Nanobody design against a nuclear transport factor 2 family protein

The target was a bacterial nuclear transport factor 2 family protein.

Target sequence: MNTNENNNALVIAKAYFEAMANKDIEKLMTLVSDKVTTTSPLGNLEGRESFQNFAEGFARMINKLTLITAFGDNKEAVIVYHSNTIPVPDATVAEYIVVEDNKISSVQVIYDGTPFAAYAATQSKH

Starting nanobody, numbered sequentially along the chain: QVQLVETGGGLVQPGGSLKLSCAASGSVSGIDMSGWYRQAPGKQRELVATMFIGGFTKSEDSVKGRFTISRDNAKNTVYLQMNSLKPEDTAVYYCNAVIFGPGVLNYWGQGTQVTVSS

Folding the sequences together gives this model.
């Protein structure tokens, strides 16, 4: 099989990371399908509206995202990045991304959720 | 500027149930996390349940799935459903709201008393 496309899902996944890291929600939403699904250690989301609501909240938490690596082909990709957020300054995150019809159709976010739970617990010290 | 008011506390027998409400008013857009905490006399305030960004929830081990946090976005209200109550659940219950932005803003209610006594 030979295509003239240059690892389409990888290209889209990198654009997704850059939009997220720059807090560019408008650009980010151009990359996802209407029926995008999102899975994560904290739960699952269905559809564009739920994805956008989550992305807007995540953007408020981000101090800095730094890409570590990305791999992919025409259909799927994995990005790995360091995440510095207000509640958890030091986390490594992987996202497995599937692309259909040049739009992200699913994202699986993979990270250790324990530090986020610990952050919530530290609020009790007031 | 967010104001939080807890209601629903009271006296209940062991094994009973209560549902606490935390009504938010003011500049409520942008609340990113909510939580329920409790403080028994002479003890430190402890986390009971959290609602994270995106509506994901967690109840702490001490309440072992007996307590469930939920939200009604139309009413800007977060709830704590408390089932199978035990005397050790006796405490003042507080709700908390967190807004992430240029800094972190924490808002607390004044609390509601829950007393579990036979």
């Amino acid at each position: 099989m030979n295509t003239n496309e240059n690892n389409n899902a990888l290209v889209i996944a990198k654009a997704y990371f850059e939009a997220m890291a720059n807090k560019d929600i408008e650009k980010l939403m151009t990359l996802v399908s209407d029926k995008v699904t999102t899975t994560s250690p904290l739960g699952n989301l269905e559809g564009r509206e739920s994805f956008q609501n989550f992305a807007e909240g995540f953007a408020r938490m981000i101090n800095k995202l730094t890409l570590i690596t990305a791999f992919g082909d025409n259909k799927e990709a994995v990005i790995v990045y360091h995440s510095n957020t207000i509640p958890v300054p030091d986390a490594t995150v992987a996202e497995y991304i599937v692309v259909e019809d040049n739009k992200i159709s699913s994202v699986q976010v993979i990270y250790d959720g324990t530090p986020f739970a610990a952050y919530a617990a530290t609020q009790s010290k007031h | 500027q967010v104001q939080l008011v807890e209601t629903g506390g009271g006296l209940v027998q062991p094994g009973g149930s209560l549902k606490l409400s935390c009504a938010a008013s003011g500049s409520v857009s942008g609340i990113d996390m909510s939580g329920w905490y409790r403080q028994a006399p002479g003890k430190q305030r402890e986390l009971v349940a959290t609602m994270f960004i995106g509506g994901f929830t967690k109840s702490e081990d001490s309440v072992k799935g007996r307590f469930t946090i939920s939200r009604d976005n139309a009413k800007n209200t977060v709830y704590l459903q408390m089932n199978s109550l035990k005397p050790e659940d006796t405490a003042v219950y507080y709700c908390n709201a967190v807004i992430f932005g240029p800094g972190v803003l924490n808002y607390w209610g004044q609390g509601t008393q829950v007393t579990v006594s036979s």

All structures and effects on binding were computed, and none was tested by experiment.

1. V104L enlarged a binder CDR3 residue that only grazed target I86 and Y119. Predicted binding showed a loss relative to the starting design, which remained the incumbent. The variant could not be placed reliably on the target, so its contacts offered no explanation.

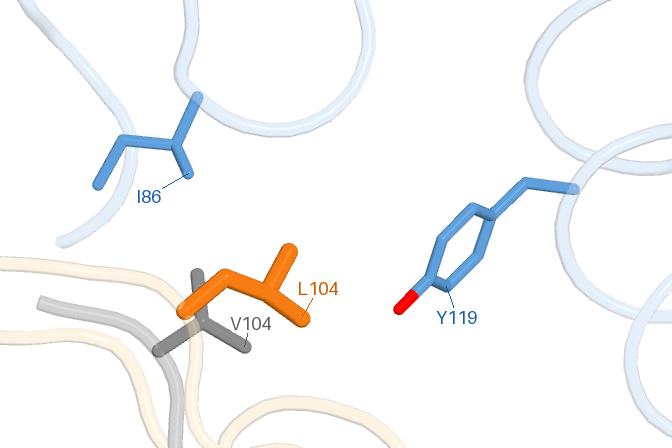
V104L beside target I86 and Y119, with the old side chain gray, the new one orange and target residues blue. Throughout, dashed lines are the polar contacts of just the one model drawn; the text follows the consensus of the predictions, so the two can differ.

2. M33L/F100S changed a CDR1 methionine with no stable contact and a CDR3 ring lying against target R60, M61, I86, P87 and Y119. The predicted direction of binding was downward, and both were dropped. No dependable pose emerged. Losing the ring's broad nonpolar contact was a plausible cause, though neither mutation was tested alone.

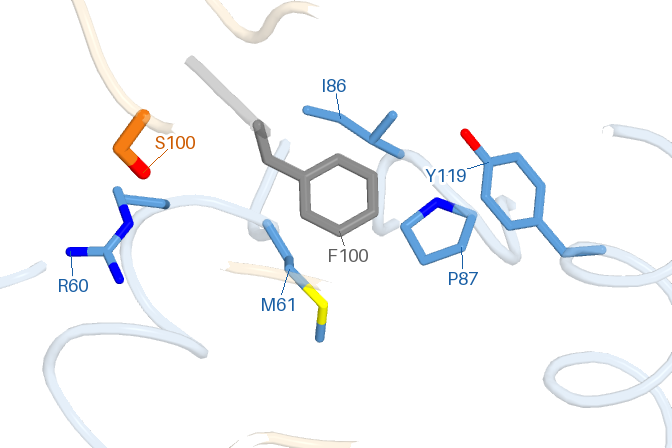
F100S, overlaid on the earlier pose, with target R60, M61, I86, P87 and Y119.

3. F56L/K58Y/V98I spanned two loops. In CDR2, F56 covered target L42 through L45 and F54, and K58 brushed target A117; V98 in CDR3 had no regular partner. The predicted effect was favorable, and this variant became the incumbent. L56 kept only target L42, while Y58 met target A117 and I98 met target Q123. Binder R45 and W108 gained hydrogen bonds to the target backbone at S124 and H126, although I53 lost target F54 and F100 lost target R60. A closer fit along the target's C-terminal stretch may have outweighed the losses, but no single mutation could be credited.

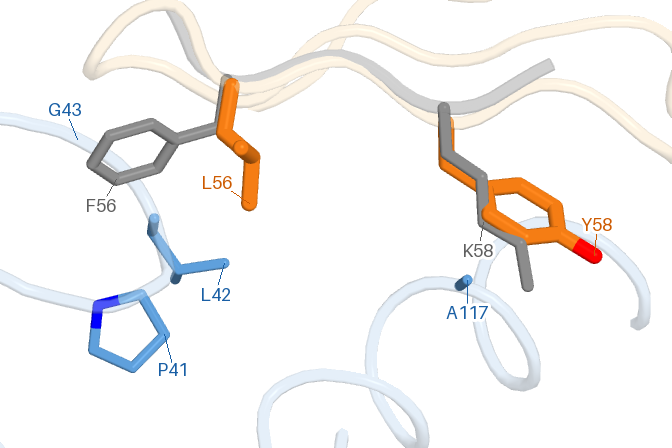
F56L/K58Y near target L42, G43 and A117, with the old binder overlaid on the new pose.

4. G54L added a side chain at a CDR2 position with no lasting contact. In the model, the binder appeared no better or worse at binding, and glycine stayed. The leucine reached target L45 and F54, showing that extra contact need not bring a gain.

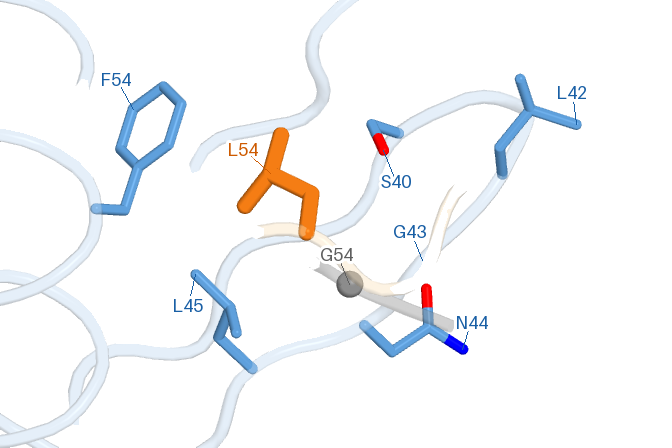
G54L near target L42, L45 and F54.

5. I53F replaced a CDR2 isoleucine that no longer held any steady contact. The prediction was enhanced binding, and the mutation was kept. The ring nestled against target F54, F58, M61 and F116, probably because its greater reach and flat face suited this largely aromatic patch of helical residues.

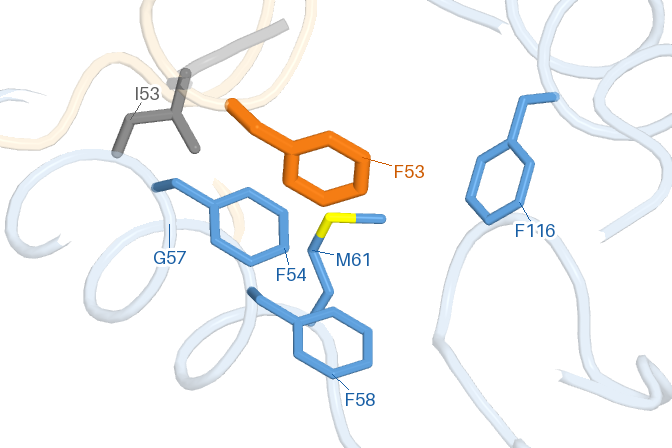
I53F with target F54, F58, M61 and F116, the old binder overlaid on the new pose.

6. G101L altered a CDR3 glycine that had no consistent target partner. The computed result for binding was a gain, making this the new incumbent. Leucine touched target I86, while binder D32 stopped packing against target R60 but retained their salt bridge. Either the nonpolar contact or a less flexible loop could have helped.

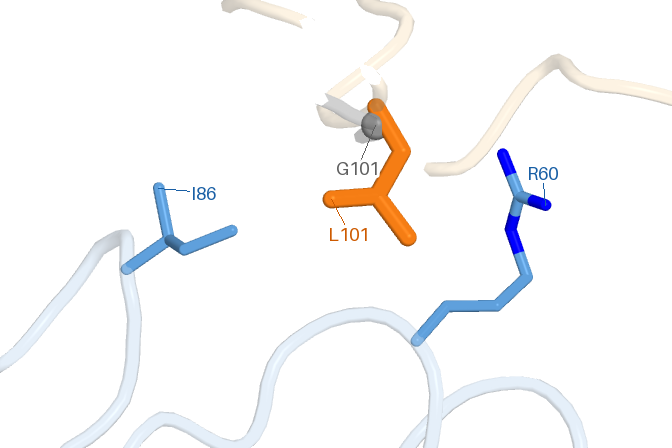
G101L beside target R60 and I86.

7. F53Y/L56Y changed two CDR2 residues: F53 sat against target F54, F58, M61 and F116, and L56 by now against target L42, G43, L45 and F54. Predicted binding moved downward, and the incumbent stood. Y53 kept only target F54 and M61, and Y56 only target L42. Hydroxyl groups may have fitted these nonpolar surfaces poorly.

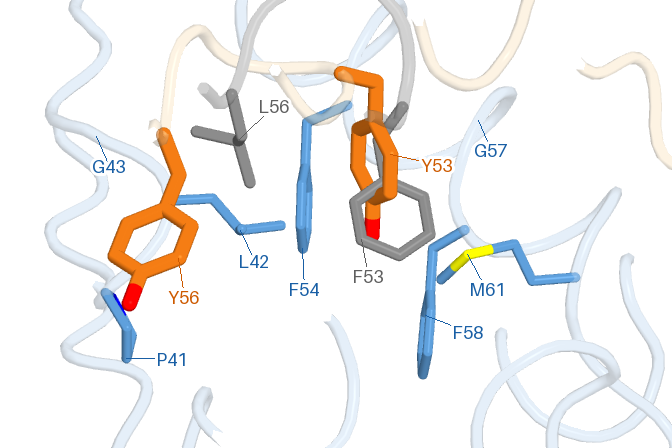
F53Y/L56Y with target L42, F54, F58 and M61.

8. L56F restored the original ring where leucine contacted target L42, G43, L45 and F54. The call on modelled binding was neutral, so leucine remained. Phenylalanine held the same partners and added target S40, suggesting that either hydrophobic side chain covered this surface adequately.

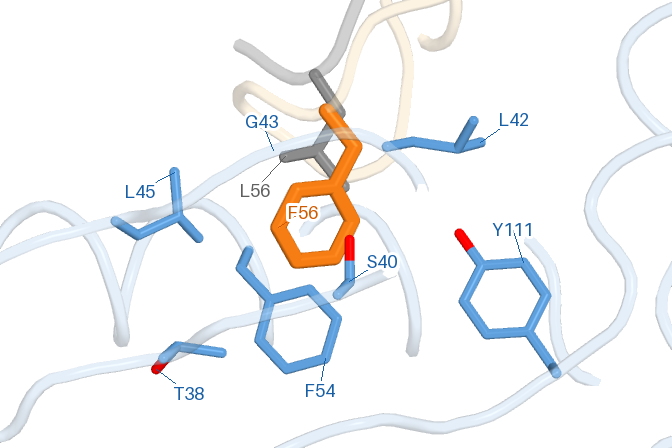
L56F with target S40, L42, G43, L45 and F54.

9. F53Y/L56Q/F100W altered the ring on the target's aromatic patch, the leucine beside target L42 and L45, and the ring against target M61, I86, P87 and Y119. The model left the binder far worse at binding, and the set was discarded. Y53 touched only target G57, and Q56 only target L42. W100 kept most of its packing and hydrogen-bonded to target Y119. Added polarity in CDR2 therefore seemed the likelier cause, although it was not isolated.

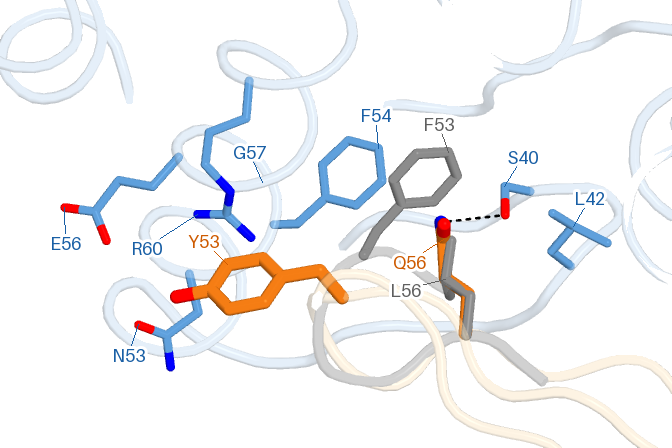
F53Y/L56Q near target L42, F54 and G57.

10. D32Y/F53L/L101A replaced the CDR1 aspartate paired with target R60, the ring on the aromatic patch, and the leucine against target I86. The prediction was sharply reduced binding, and none was retained. The variant had no trustworthy pose. Removing a charge pair while shrinking two hydrophobic side chains may have taken away too much.

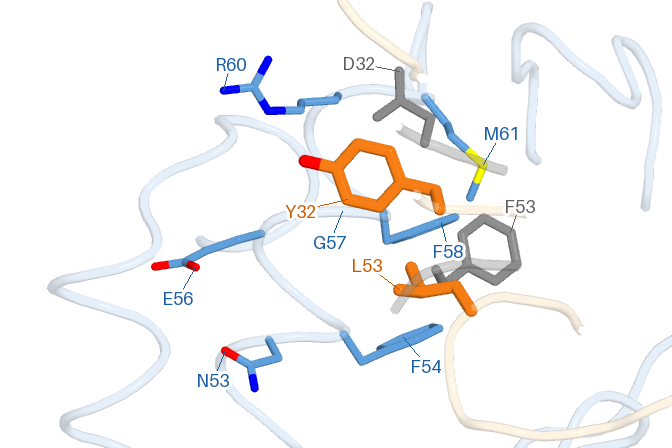
D32Y/F53L near target F54, F58, R60 and M61.

11. L56V/Y58E/F100L changed the binder residues resting on the target's L42 region, A117, and the surface around P87, respectively. Computed binding showed a large loss against the incumbent, which was kept. Modelling found no reliable placement. Smaller side chains and a charge beside nonpolar target A117 were both possible causes.

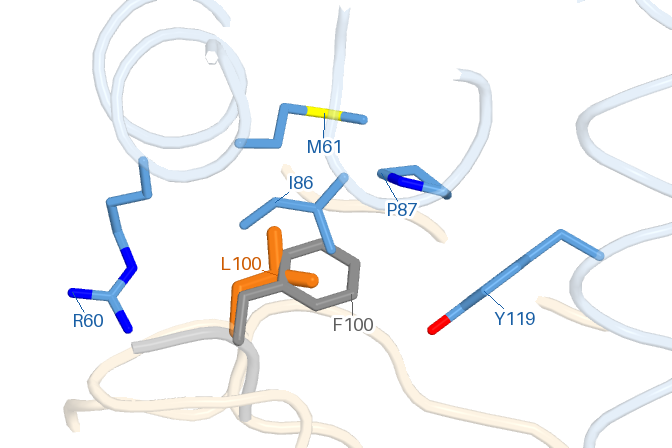
F100L, overlaid on the earlier pose, with target M61, I86, P87 and Y119.

12. L101D put a charge in place of the CDR3 leucine touching target I86. Predicted binding moved in neither direction, and leucine stayed. Aspartate made no persistent contact, so that packing looked dispensable. The gain in step 6 may instead have come from replacing a flexible glycine.

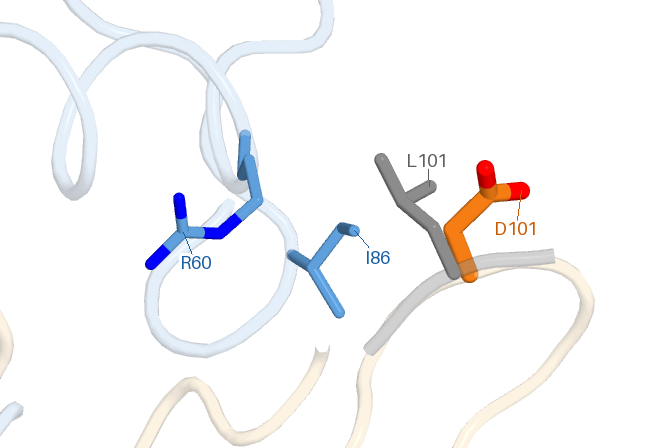
L101D beside target R60 and I86.

13. D32N neutralized the CDR1 residue that formed a salt bridge with target R60. The predicted effect on binding was strongly unfavorable, and aspartate was retained. Asparagine still lay against the arginine, but the salt bridge was gone. Because the two side chains are so similar in size, this step pointed to the negative charge itself.

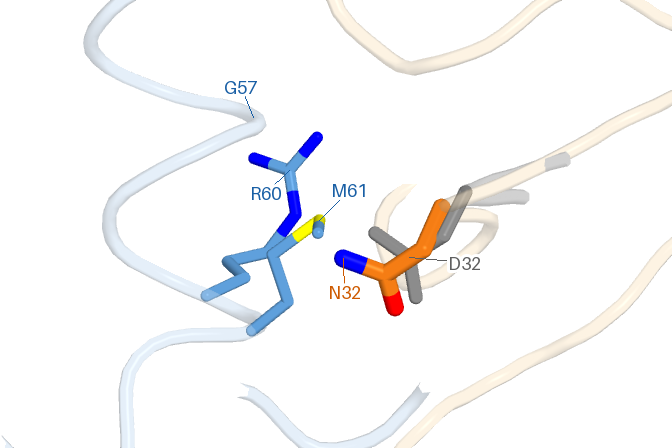
D32N with target G57, R60 and M61.

14. G30I/G103R replaced two glycines: G30 in CDR1, whose backbone hydrogen-bonded to target R60, and G103 in CDR3, which had no settled contact. In the model, the pair appeared to improve binding, and both were carried forward. I30 leaned on target R60 in place of the hydrogen bond, while R103 found no regular partner. New packing or stiffer loops might have explained the gain, but the contributions were not separated.

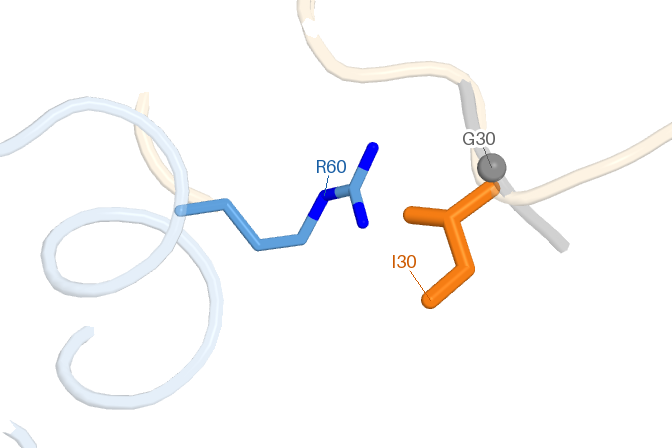
G30I beside target R60.

15. L101Y exchanged the CDR3 leucine, which now rested against target R60. The prediction was essentially unchanged binding, and the incumbent held. Tyrosine contacted target R60 and I86 and hydrogen-bonded to the arginine's backbone, while binder F100 lost target Y119. These changes may have cancelled, or the position may simply have been tolerant, as step 12 suggested.

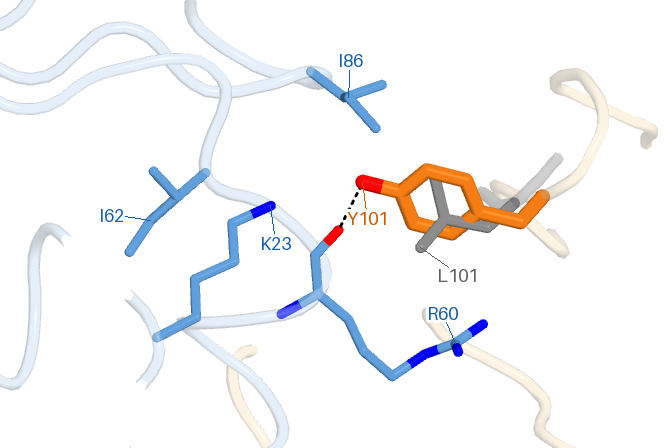
L101Y near target R60, I62 and I86.

The best design overall came from step 14. It carried G30I/I53F/F56L/K58Y/V98I/G101L/G103R, had a confidently modelled interface, and was predicted to bind far better than the starting nanobody.

Final sequence: QVQLVETGGGLVQPGGSLKLSCAASGSVSIIDMSGWYRQAPGKQRELVATMFFGGLTYSEDSVKGRFTISRDNAKNTVYLQMNSLKPEDTAVYYCNAIIFLPRVLNYWGQGTQVTVSS

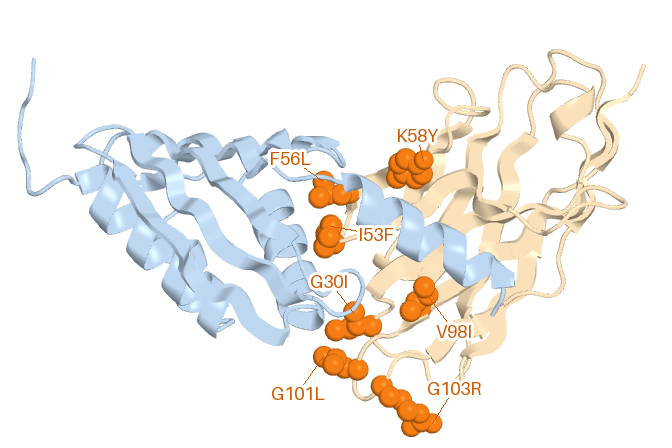
The final complex, with the target pale blue, the binder pale orange and side chains that differ from the start as orange spheres.

Against this target, the predictions favored a charge pair alongside broad hydrophobic packing. The clearest evidence supported a negative charge at binder position 32, facing target R60, and phenylalanine at 53, against target F54, F58 and M61. Binder position 56 accepted leucine or phenylalanine over target L42 and L45. Binder F100 covered target M61, I86, P87 and Y119, and every variant replacing it fared worse, though each also carried other mutations.

Binder I30, Y58 and I98 added packing on target R60, A117 and Q123, but were favored only as parts of combinations. The binder's framework residues Y37, R45, L47 and W108, never varied, held the target's C-terminal stretch. Binder position 101 was permissive, with leucine outperforming glycine and aspartate or tyrosine doing about as well as leucine. The predictions argued against neutralizing D32, and against combinations that made binder positions 53 and 56 more polar or shrank the rings at 53 and 100.